Client: The target is an HTH hxlR-type domain-containing protein from Bacteria. Everything said here about structure and binding is computed, and no assay stands behind it. Residues are numbered sequentially along each chain.
Target sequence: MKKTKDNLRSHCPVNYGLEAFGDRWALLILRDIVFRGKHSYGEFLRSEEGFSTNILASRLDHLVETGILRREEHETDGRKESYWLTEKGLDLIPVLFEMILWSAKYDSQSEAKRIMRLVELIRDDNRSISQKVMEQVKRGEAIVAEYLS
Starting antibody, VH and VL: VH: DVQLQESGPSLVKPSQTLSLTCSVTGDLVRSRGWSWIRKFPGNRLEYMGYVATYEENIYNPSLKSRISITRDTSKNQYYLDLNSVTTEDTATYYCANRLGTYWGQGTLVTVSA VL: DIVLTQSPATLSVTPGNSVSLSCRASQSVNVFLHWYQQKSHESPRLLIKFADLRVSGIPSRFSGSGSGTDFTLSINSVETEDFGMYFCQQHFLSLGTFGGGTKLEIK

The predicted pose of the binder on its target:
């Protein structure tokens, strides 16, 4: 479907979010940036949920077009691209954290058990922990290795 | 608006079990982790342990297997049991949430014959 | 496990001057380092969480900095109400632990 200026079905705040990241793939890209330090197309392809090349390319383009990601070209290797969260994209980190809390509550088989200490910190103070995570992600760091063990 | 209040004995004899209660208002005991901390004479703080929501309770190794922290969600309370106390267990005992945002007022427990 | 070493043990300061208190961790605690104040006959009071986030209601003269192993609590223009004990605490990968404390004396 072709979109025009704004290109939204409505300006309902819920619909704005759905148009930006409400598909099955967009938030997994954000997860991979935040928790796994992935930034390149090839790194995203190795996600366990199994992106096809067409889906991944489409989702990365969409996230750039909506201003959630920015794309950087590699000056010495023009075929190499990297993707970084913008300020708009970083503001989704607290949202991702609330999804983790919701999913951990209802999925008895949740992989959140691997990061229980982080989950409890999010429950205690999402605003503070997400602010610190945003600072680390801005520096190209990922927080998860210290909480996955 | 979260409030915690310790209750229990102020005097315990050596070899007995020290049992304290923390009453929580303004939050649910089941919804986050809760801790016991004590302050010895001389201003040294010791983290005793906590009861968690999603993981097993974690206890200070120095308390060996003398400590138990439990909760009762129907009463919105959690508890400290410290077995086989000695005079070295004389301290002010605090309940607090895990992050240390909320603290009880503390209760002095003296262990003395 | 993780040992927090606070220095100095005692710090004497004239009101109006600024001070810095140090907390060093035996291994990285990332940013999971918190600062408490405890005045005589009071419960500990959380001042700074996650290294540098001042808690609501804490005066702006208090600030924190650092990451990894070296952390600092700064008090700009110390007031007489600031005397007491100051503790750092980590909540990184294991049971939370406290530093030995710094006693701030106003003189």
């Amino acid at each position: 479907m072709k979109k025009t200026k704004d290109n939204l079905r409505s300006h309902c705040p819920v619909n704005y979010g759905l148009e930006a990241f409400g598909d099955r793939w967009a938030l997994l890209i954000l997860r991979d940036i935040v928790f796994r330090g992935k930034h390149s197309y090839g790194e995203f392809l190795r996600s366990e949920e199994g992106f096809s090349t067409n889906i991944l390319a489409s989702r990365l383009d969409h996230l750039v077009e909506t201003g959630i990601l920015r794309r950087e070209e590699h000056e010495t290797d023009g075929r190499k691209e990297s993707y970084w969260l913008t300020e708009k994209g970083l503001d989704l980190i607290p949202v991702l954290f609330e999804m983790i809390l919701w999913s951990a509550k209802y999925d008895s088989q949740s992989e959140a058990k691997r990061i229980m200490r982080l989950v409890e910190l999010i429950r205690d103070d999402n605003r503070s922990i997400s602010q610190k995570v945003m600072e680390q992600v801005k520096r190209g760091e990922a927080i998860v290795a210290e909480y996955l063990s | 608006d979260v409030q915690l209040q310790e209750s229990g004995p102020s005097l315990v004899k050596p070899s007995q079990t020290l049992s304290l209660t923390c009453s929580v208002t303004g939050d649910l005991v089941r919804s986050r982790g809760w801790s016991w901390i004590r302050k010895f004479p001389g201003n040294r703080l010791e983290y005793m342990g906590y009861v968690a929501t999603y993981e097993e309770n974690i206890y200070n190794p120095s308390l060996k297997s003398r400590i138990s922290i439990t909760r009762d969600t129907s009463k919105n309370q959690y508890y400290l049991d410290l077995n086989s106390v000695t005079t070295e267990d004389t301290a002010t005992y605090y309940c607090a949430n895990r992050l240390g945002t909320y603290w009880g007022q503390g209760t002095l427990v003296t262990v003395s014959a | 496990d993780i040992v927090l070493t606070q220095s100095p043990a005692t710090l004497s300061v004239t009101p109006g001057n600024s001070v810095s208190l140090s907390c060093r961790a035996s291994q990285s605690v990332n940013v999971f380092l918190h600062w408490y104040q405890q005045k005589s006959h009071e419960s500990p009071r959380l001042l700074i969480k996650f290294a540098d986030l001042r808690v609501s209601g804490i005066p702006s003269r208090f600030s924190g900095s650092g990451s990894g192993t070296d952390f600092t609590l700064s008090i700009n223009s110390v007031e007489t109400e600031d005397f007491g004990m100051y503790f750092c605490q980590q909540h990184f990968l294991s049971l939370g632990t406290f530093g030995g404390g710094t006693k701030l004396e106003i003189k």

Client: Would the binder bind better or worse after two edits made together in VL, Asn30 to Ser in CDR-L1 and Ser94 to Tyr in CDR-L3?

Consultant: Neither, it should be similar by prediction, so the baseline stays as it is. Asn30 hydrogen-bonds to target Gln136 and Glu146, while Ser30 only grazes Glu146 and Tyr147. Ser94 has a backbone hydrogen bond to target Arg117, and Tyr94 finds no lasting partner. These lost hydrogen bonds are probably not decisive, though with paired edits one change could mask the other.

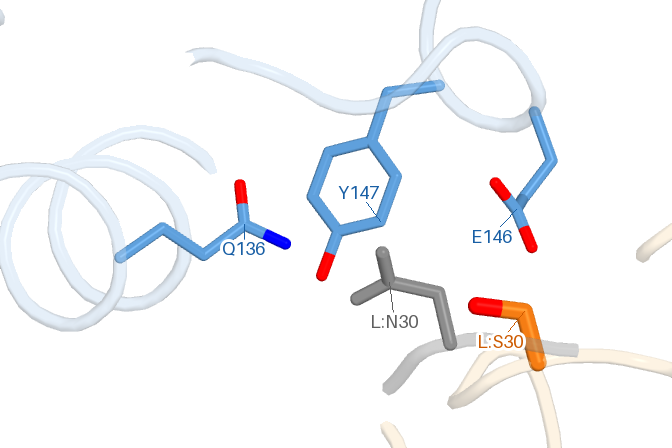
Close-up of VL Asn30 to Ser, old side chain gray and new one orange, with target Gln136, Glu146 and Tyr147 in blue. Dashes in these pictures mark polar contacts in a single prediction; some don't hold up in repeat predictions, and the text doesn't count them.

Client: We would like to know, if possible, whether the VL Val31 to Ser mutant, also in CDR-L1, should be considered a downgrade from the baseline.

Consultant: Yes, a downgrade, and a large one in the predictions. The baseline keeps Val31. That side chain rests against target Lys132, giving it nonpolar cover. With Ser31 the model finds no placement it can trust, so there are no new contacts to read. The likely reason is that serine is smaller and polar, and offers little nonpolar surface here.

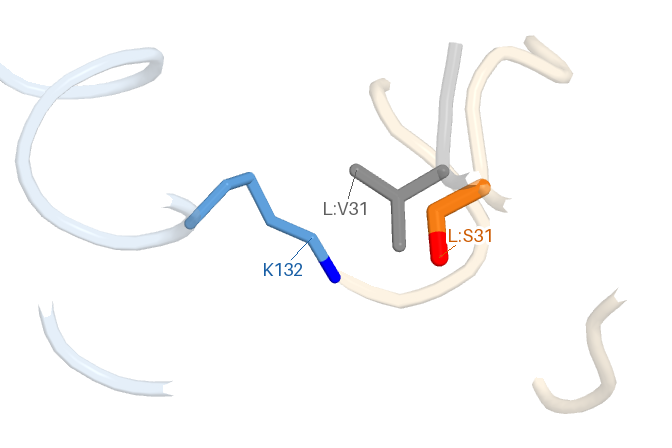
Close-up of VL Val31 to Ser, with target Lys132.

Client: Tighter or looser binding after VH Tyr54 to Thr in CDR-H2, combined with VL Val31 to Leu?

Consultant: Looser, and by a wide margin in the predictions; neither edit is carried forward. Tyr54 does a lot in the baseline: it packs on target Met116, Val119 and Arg123, hydrogen-bonds to Arg123, and has a backbone hydrogen bond to Glu120. Val31 covers Lys132. The mutant has no reliable modelled pose. Losing the large aromatic ring at 54 may well matter, but this pair cannot show how much of the damage belongs to Leu31.

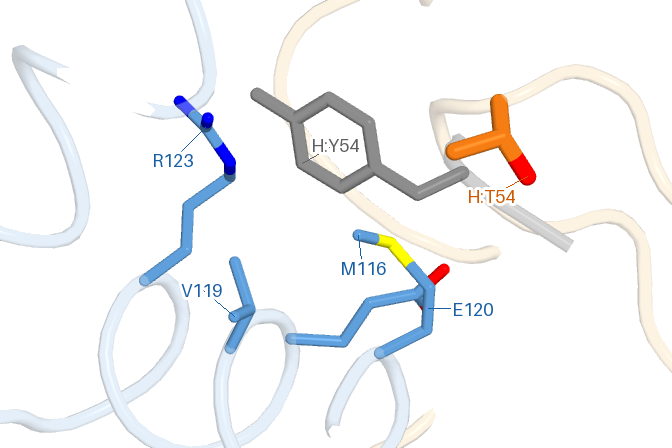
Close-up of VH Tyr54 to Thr, the variant laid onto the earlier design's pose, with target Met116, Val119, Glu120 and Arg123.

Client: Does VL Phe92 to Lys, in CDR-L3, impair binding of this binder to the target?

Consultant: Yes, predicted binding is impaired, plainly though not drastically, and the baseline keeps Phe92. The phenylalanine packs on target Glu146 and Tyr147. Lys92 makes only slight contact with Arg117 and Glu146. In VH, Tyr54 also loses Val119 and its backbone hydrogen bond to Glu120, though it gains Lys113. A plausible reason is that a charged chain replaces an aromatic one beside Tyr147, with positively charged Arg117 close by.

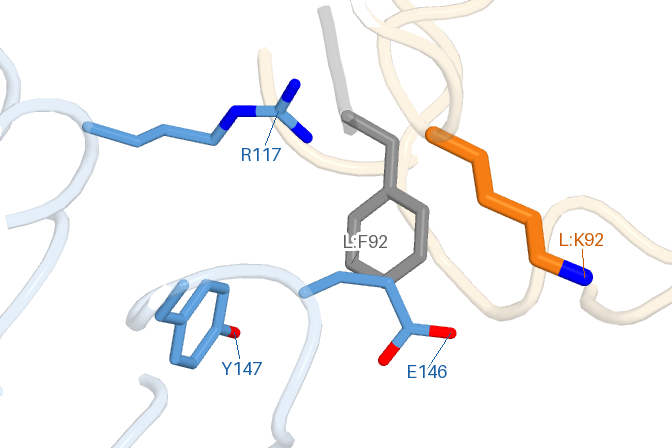
Close-up of VL Phe92 to Lys, with target Arg117, Glu146 and Tyr147.

Client: Is VL Val31 to Phe expected to be affinity-enhancing or affinity-reducing?

Consultant: Expected to be enhancing, so this mutant becomes the baseline. Where Val31 touches only target Lys132, Phe31 packs on Lys132, Val133, Gln136 and Ile143. Neighbouring VL Phe32 and Phe50 pick up Leu118 and Ile129. There are small costs: VL Asn30 loses its hydrogen bond to Glu146, and VH Tyr54 loses Val119. The gain probably comes from a larger nonpolar side chain covering more of the target.

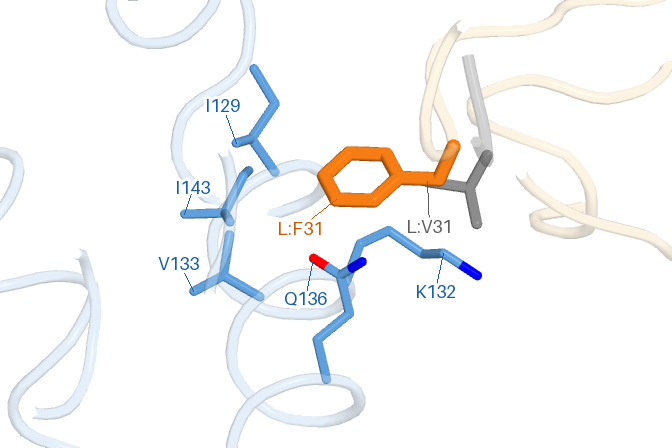
Close-up of VL Val31 to Phe, with target Ile129, Lys132, Val133, Gln136 and Ile143.

Client: Would the binder bind better or worse after VL Asn30 to Trp, right beside the new Phe31?

Consultant: Neither, it should be similar by prediction, and the baseline keeps Asn30. The asparagine hydrogen-bonds to target Gln136. Trp30 instead packs on Gln136, Val144 and Tyr147, which looks like a gain. But Phe31 gives up Val133 and Ile143, taking Ile129 in return, and VH Arg98 leaves Leu121. The new contacts are probably offset by those losses.

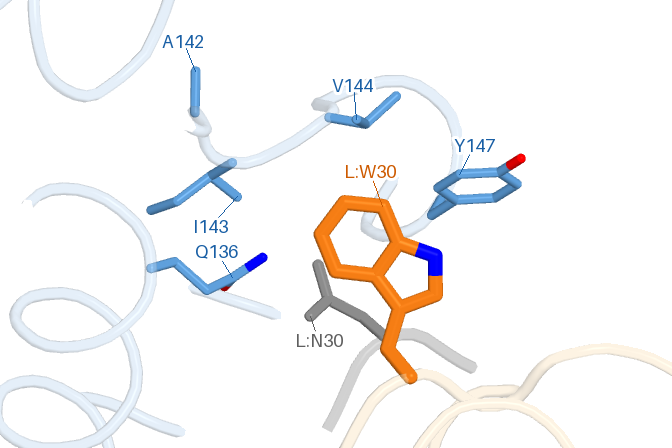
Close-up of VL Asn30 to Trp, with target Gln136, Ala142, Ile143, Val144 and Tyr147.

Client: We would like to know, if possible, whether the VH Thr53 to Phe mutant, in CDR-H2, should be considered a downgrade from the baseline.

Consultant: No, an upgrade on the predictions, and it becomes the baseline. Thr53 has a backbone hydrogen bond to target Glu120. Phe53 keeps that bond and also packs on Arg123. Nearby in VH, Ser31 gains a backbone hydrogen bond to Arg123, and Tyr54 now packs on target Leu101 and hydrogen-bonds to its backbone. The likely benefit is the added aromatic surface, at no cost to the existing bond.

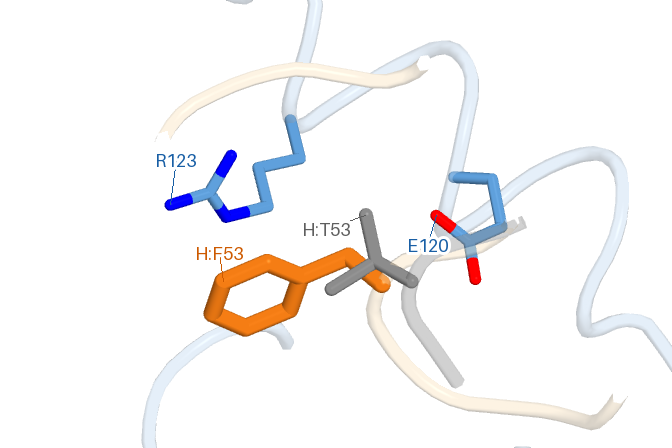
Close-up of VH Thr53 to Phe, with target Glu120 and Arg123.

Client: Tighter or looser binding after VL Phe50 to Ser, in CDR-L2?

Consultant: Looser, and far looser as modelled; the baseline keeps Phe50. The phenylalanine packs on target Asp125, Ser128, Ile129 and Lys132. Ser50 keeps only Lys132, through packing and a backbone hydrogen bond. The whole pose also shifts, and VH Phe53 loses both Glu120 and Arg123. A small polar side chain probably cannot replace the ring's nonpolar contact.

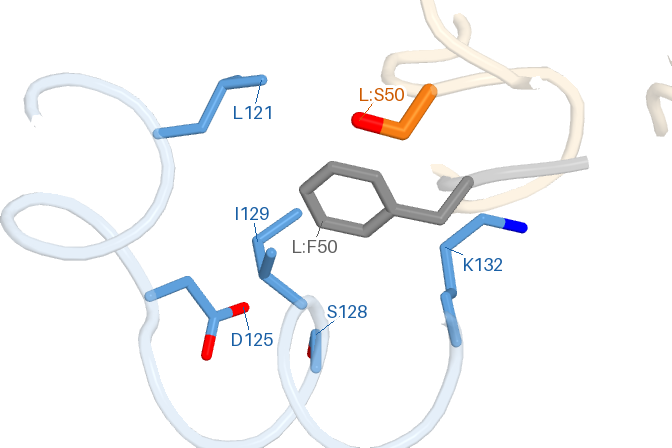
Close-up of VL Phe50 to Ser, with target Leu121, Asp125, Ser128, Ile129 and Lys132.

Client: Does VL Phe31 to Asn impair binding of this binder to the target?

Consultant: Yes, predicted binding is badly impaired, and the baseline keeps Phe31. That residue packs on target Lys132, Val133, Gln136 and Ile143. With Asn31 the model no longer settles on a dependable pose, so no replacement contacts can be described. As with serine at this position, the likely problem is a polar side chain where nonpolar cover is needed.

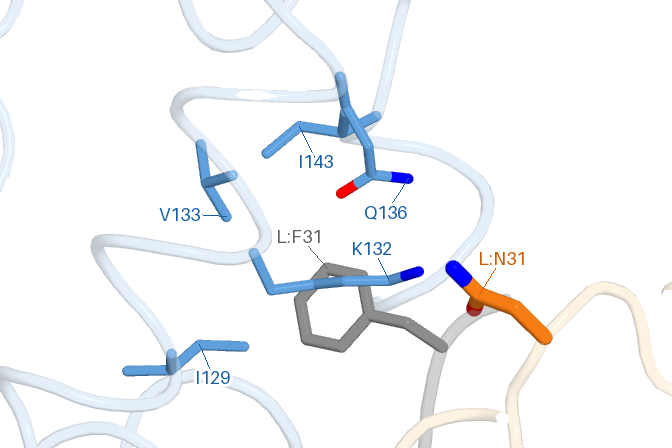
Close-up of VL Phe31 to Asn, with target Ile129, Lys132, Val133, Gln136 and Ile143.

Client: Is VL Phe50 to Tyr expected to be affinity-enhancing or affinity-reducing?

Consultant: Expected to be neither, and the baseline stays with Phe50. Tyr50 still packs on target Ser128, Ile129 and Lys132, swaps Asp125 for Leu121, and gains a backbone hydrogen bond to Lys132. Contacts in VH are reshuffled: Arg32 forms a salt bridge with Asp124, while Tyr54 leaves Leu101. Tyrosine is probably tolerated because it keeps the aromatic ring, and the added hydroxyl brings no clear advantage.

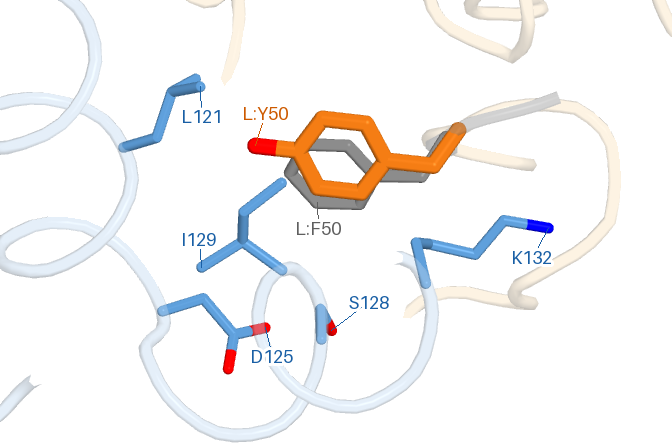
Close-up of VL Phe50 to Tyr, with target Leu121, Asp125, Ser128, Ile129 and Lys132.

Client: Would the binder bind better or worse after VH Tyr54 to Asn, this time as a single edit?

Consultant: Worse, apparently, according to the predictions, and the baseline keeps Tyr54. The tyrosine reaches across target Leu101, Ala104, Lys105, Met116, Val119, Glu120 and Arg123, with hydrogen bonds to the backbone of Leu101 and, from its own backbone, to Glu120. Asn54 just grazes Met116, and the pose shifts. VH Phe53 gains Met116 and Val119, but that does not make up the difference. Asparagine is probably too small and polar to cover this surface.

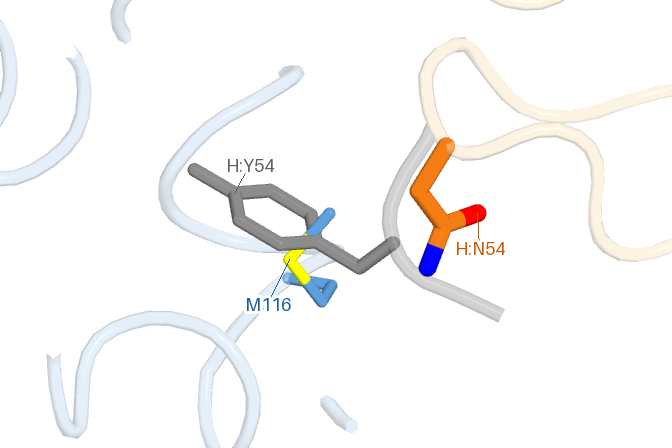
Close-up of VH Tyr54 to Asn, the old binder laid onto the new pose, with target Met116.

Client: We would like to know, if possible, whether the mutant with VH Gly33 to Ser, in CDR-H1, and VL Ser94 to Lys should be considered a downgrade from the baseline.

Consultant: No, an upgrade in the predictions, and both edits enter the baseline. Gly33 hardly meets target Asp124, whereas Ser33 hydrogen-bonds to Glu120. Ser94 only brushes Arg117, whereas Lys94 packs on it. The pose shifts too: VH Arg32 pairs with Asp124, and Phe53 packs on Met116 and Glu120, while Tyr54 leaves Leu101. The edits come together, so neither can take the credit. Charge attraction is unlikely to explain Lys94, since lysine and Arg117 are both positive.

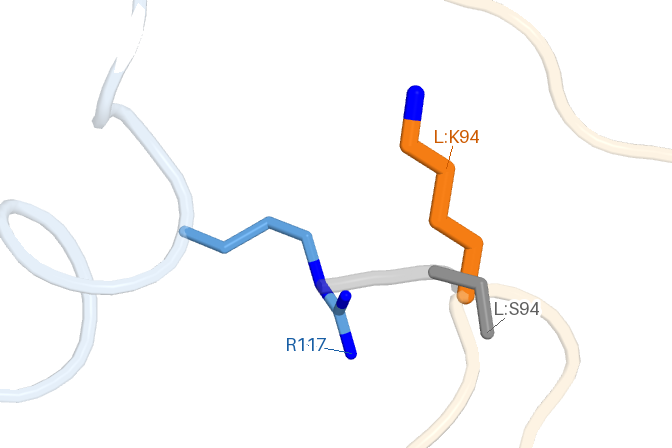
Close-up of VL Ser94 to Lys, with target Arg117.

Client: Tighter or looser binding after VH Ser33 to Asn?

Consultant: Looser, and far looser by prediction, so Ser33 stays in the baseline. The contacts alone do not account for this. Ser33 hydrogen-bonds to target Glu120, and Asn33 appears to do more, bonding to the backbone of Glu120 and to Asp124. Against that, VH Arg32 loses its salt bridge with Asp124, Phe53 loses Met116, and Leu99 loses Glu120. Asparagine's greater size may disturb these neighbours, but that is tentative.

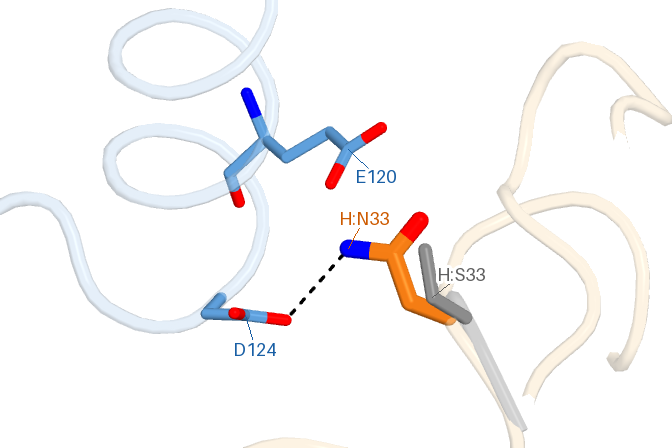
Close-up of VH Ser33 to Asn, the old binder laid onto the new pose, with target Glu120 and Asp124.

Client: Does VH Leu99 to Ile, in CDR-H3, impair binding of this binder to the target?

Consultant: No; predicted binding is left intact, without improving, so the baseline keeps Leu99. Leucine packs on target Glu120, Leu121 and Asp124. Ile99 holds Glu120 and Asp124 but lets go of Leu121, while VH Ser33 adds a backbone hydrogen bond to Glu120. The two side chains are similar in size and both nonpolar, which probably explains the small effect.

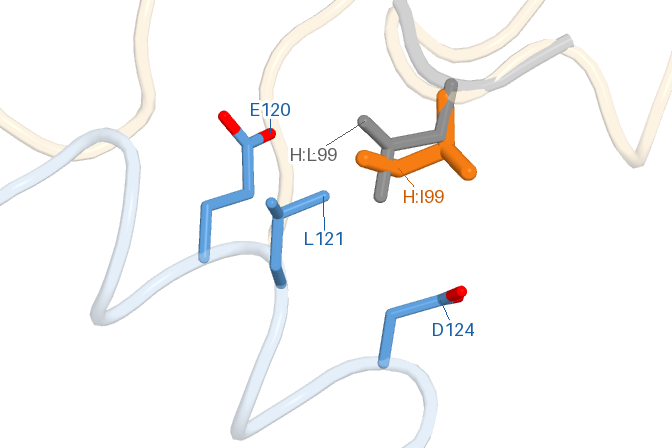
Close-up of VH Leu99 to Ile, with target Glu120, Leu121 and Asp124.

Client: Is VL Phe50 to Gly expected to be affinity-enhancing or affinity-reducing?

Consultant: Expected to be reducing, and strongly so; the baseline keeps Phe50. The phenylalanine packs on target Leu121, Ser128, Ile129 and Lys132, and its backbone hydrogen-bonds to Lys132. Gly50 retains that hydrogen bond and loses all the packing. The backbone bond is therefore probably not enough without a side chain to cover the nonpolar surface.

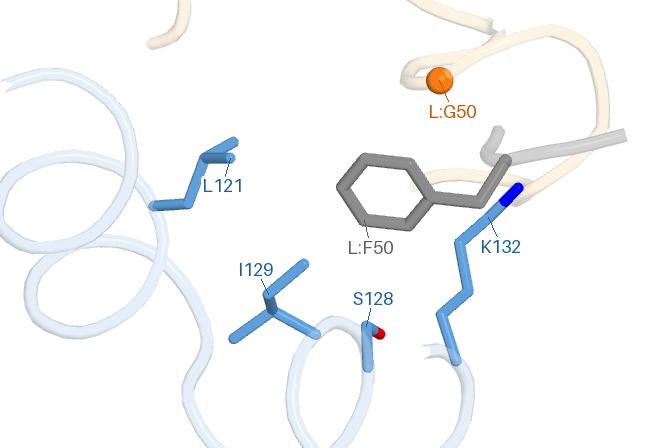
Close-up of VL Phe50 to Gly, with target Leu121, Ser128, Ile129 and Lys132.

Client: Which design is the overall best, and how does it compare with the start?

Consultant: It is the mutant carrying VL Val31 to Phe, VH Thr53 to Phe, VH Gly33 to Ser and VL Ser94 to Lys. It is predicted to bind far better than the starting design.
Final antibody, VH and VL: VH: DVQLQESGPSLVKPSQTLSLTCSVTGDLVRSRSWSWIRKFPGNRLEYMGYVAFYEENIYNPSLKSRISITRDTSKNQYYLDLNSVTTEDTATYYCANRLGTYWGQGTLVTVSA VL: DIVLTQSPATLSVTPGNSVSLSCRASQSVNFFLHWYQQKSHESPRLLIKFADLRVSGIPSRFSGSGSGTDFTLSINSVETEDFGMYFCQQHFLKLGTFGGGTKLEIK

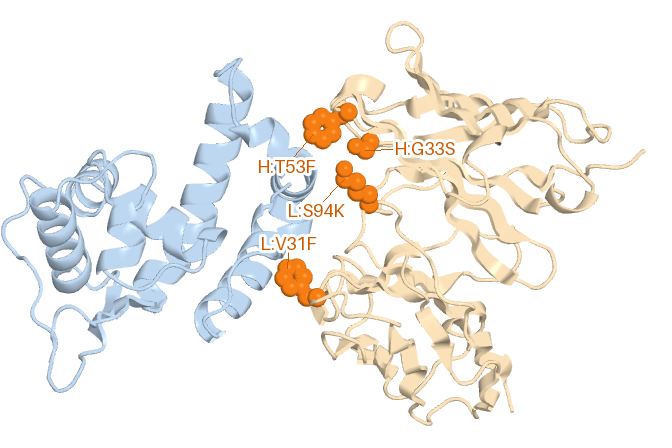
The whole final complex, target pale blue and binder pale orange, with the side chains that differ from the start as orange spheres.

Client: What does this target want from a binder?

Consultant: The predictions favor aromatic side chains at a few key positions. In VL, position 31 does best with Phe, and the polar Ser and Asn fare far worse; Leu is seen only alongside another edit, so it remains unsettled. Position 50 wants a ring: Phe and Tyr are about equal, while Ser and Gly are strongly disfavored. Phe92 is preferred to Lys.

In VH, Phe53 is favored over Thr, and Tyr54 over Asn. Position 99 accepts Leu or Ile. At 33, Ser is strongly preferred to Asn, but its advantage over Gly is unproven because it arrives with VL Lys94, whose own value is equally unsettled. VL position 30 tolerates Trp, and probably Ser.

Charge should complement the target. In the final model, VH Arg32 pairs with target Asp124, VH Arg98 with Glu120, VL Lys49 with Asp125, and VL Asp52 with Lys132. No edit tests these pairs directly, so keeping them is a sensible default. Above all, avoid small or polar replacements at the aromatic positions, and do not assume that an extra hydrogen bond means tighter predicted binding.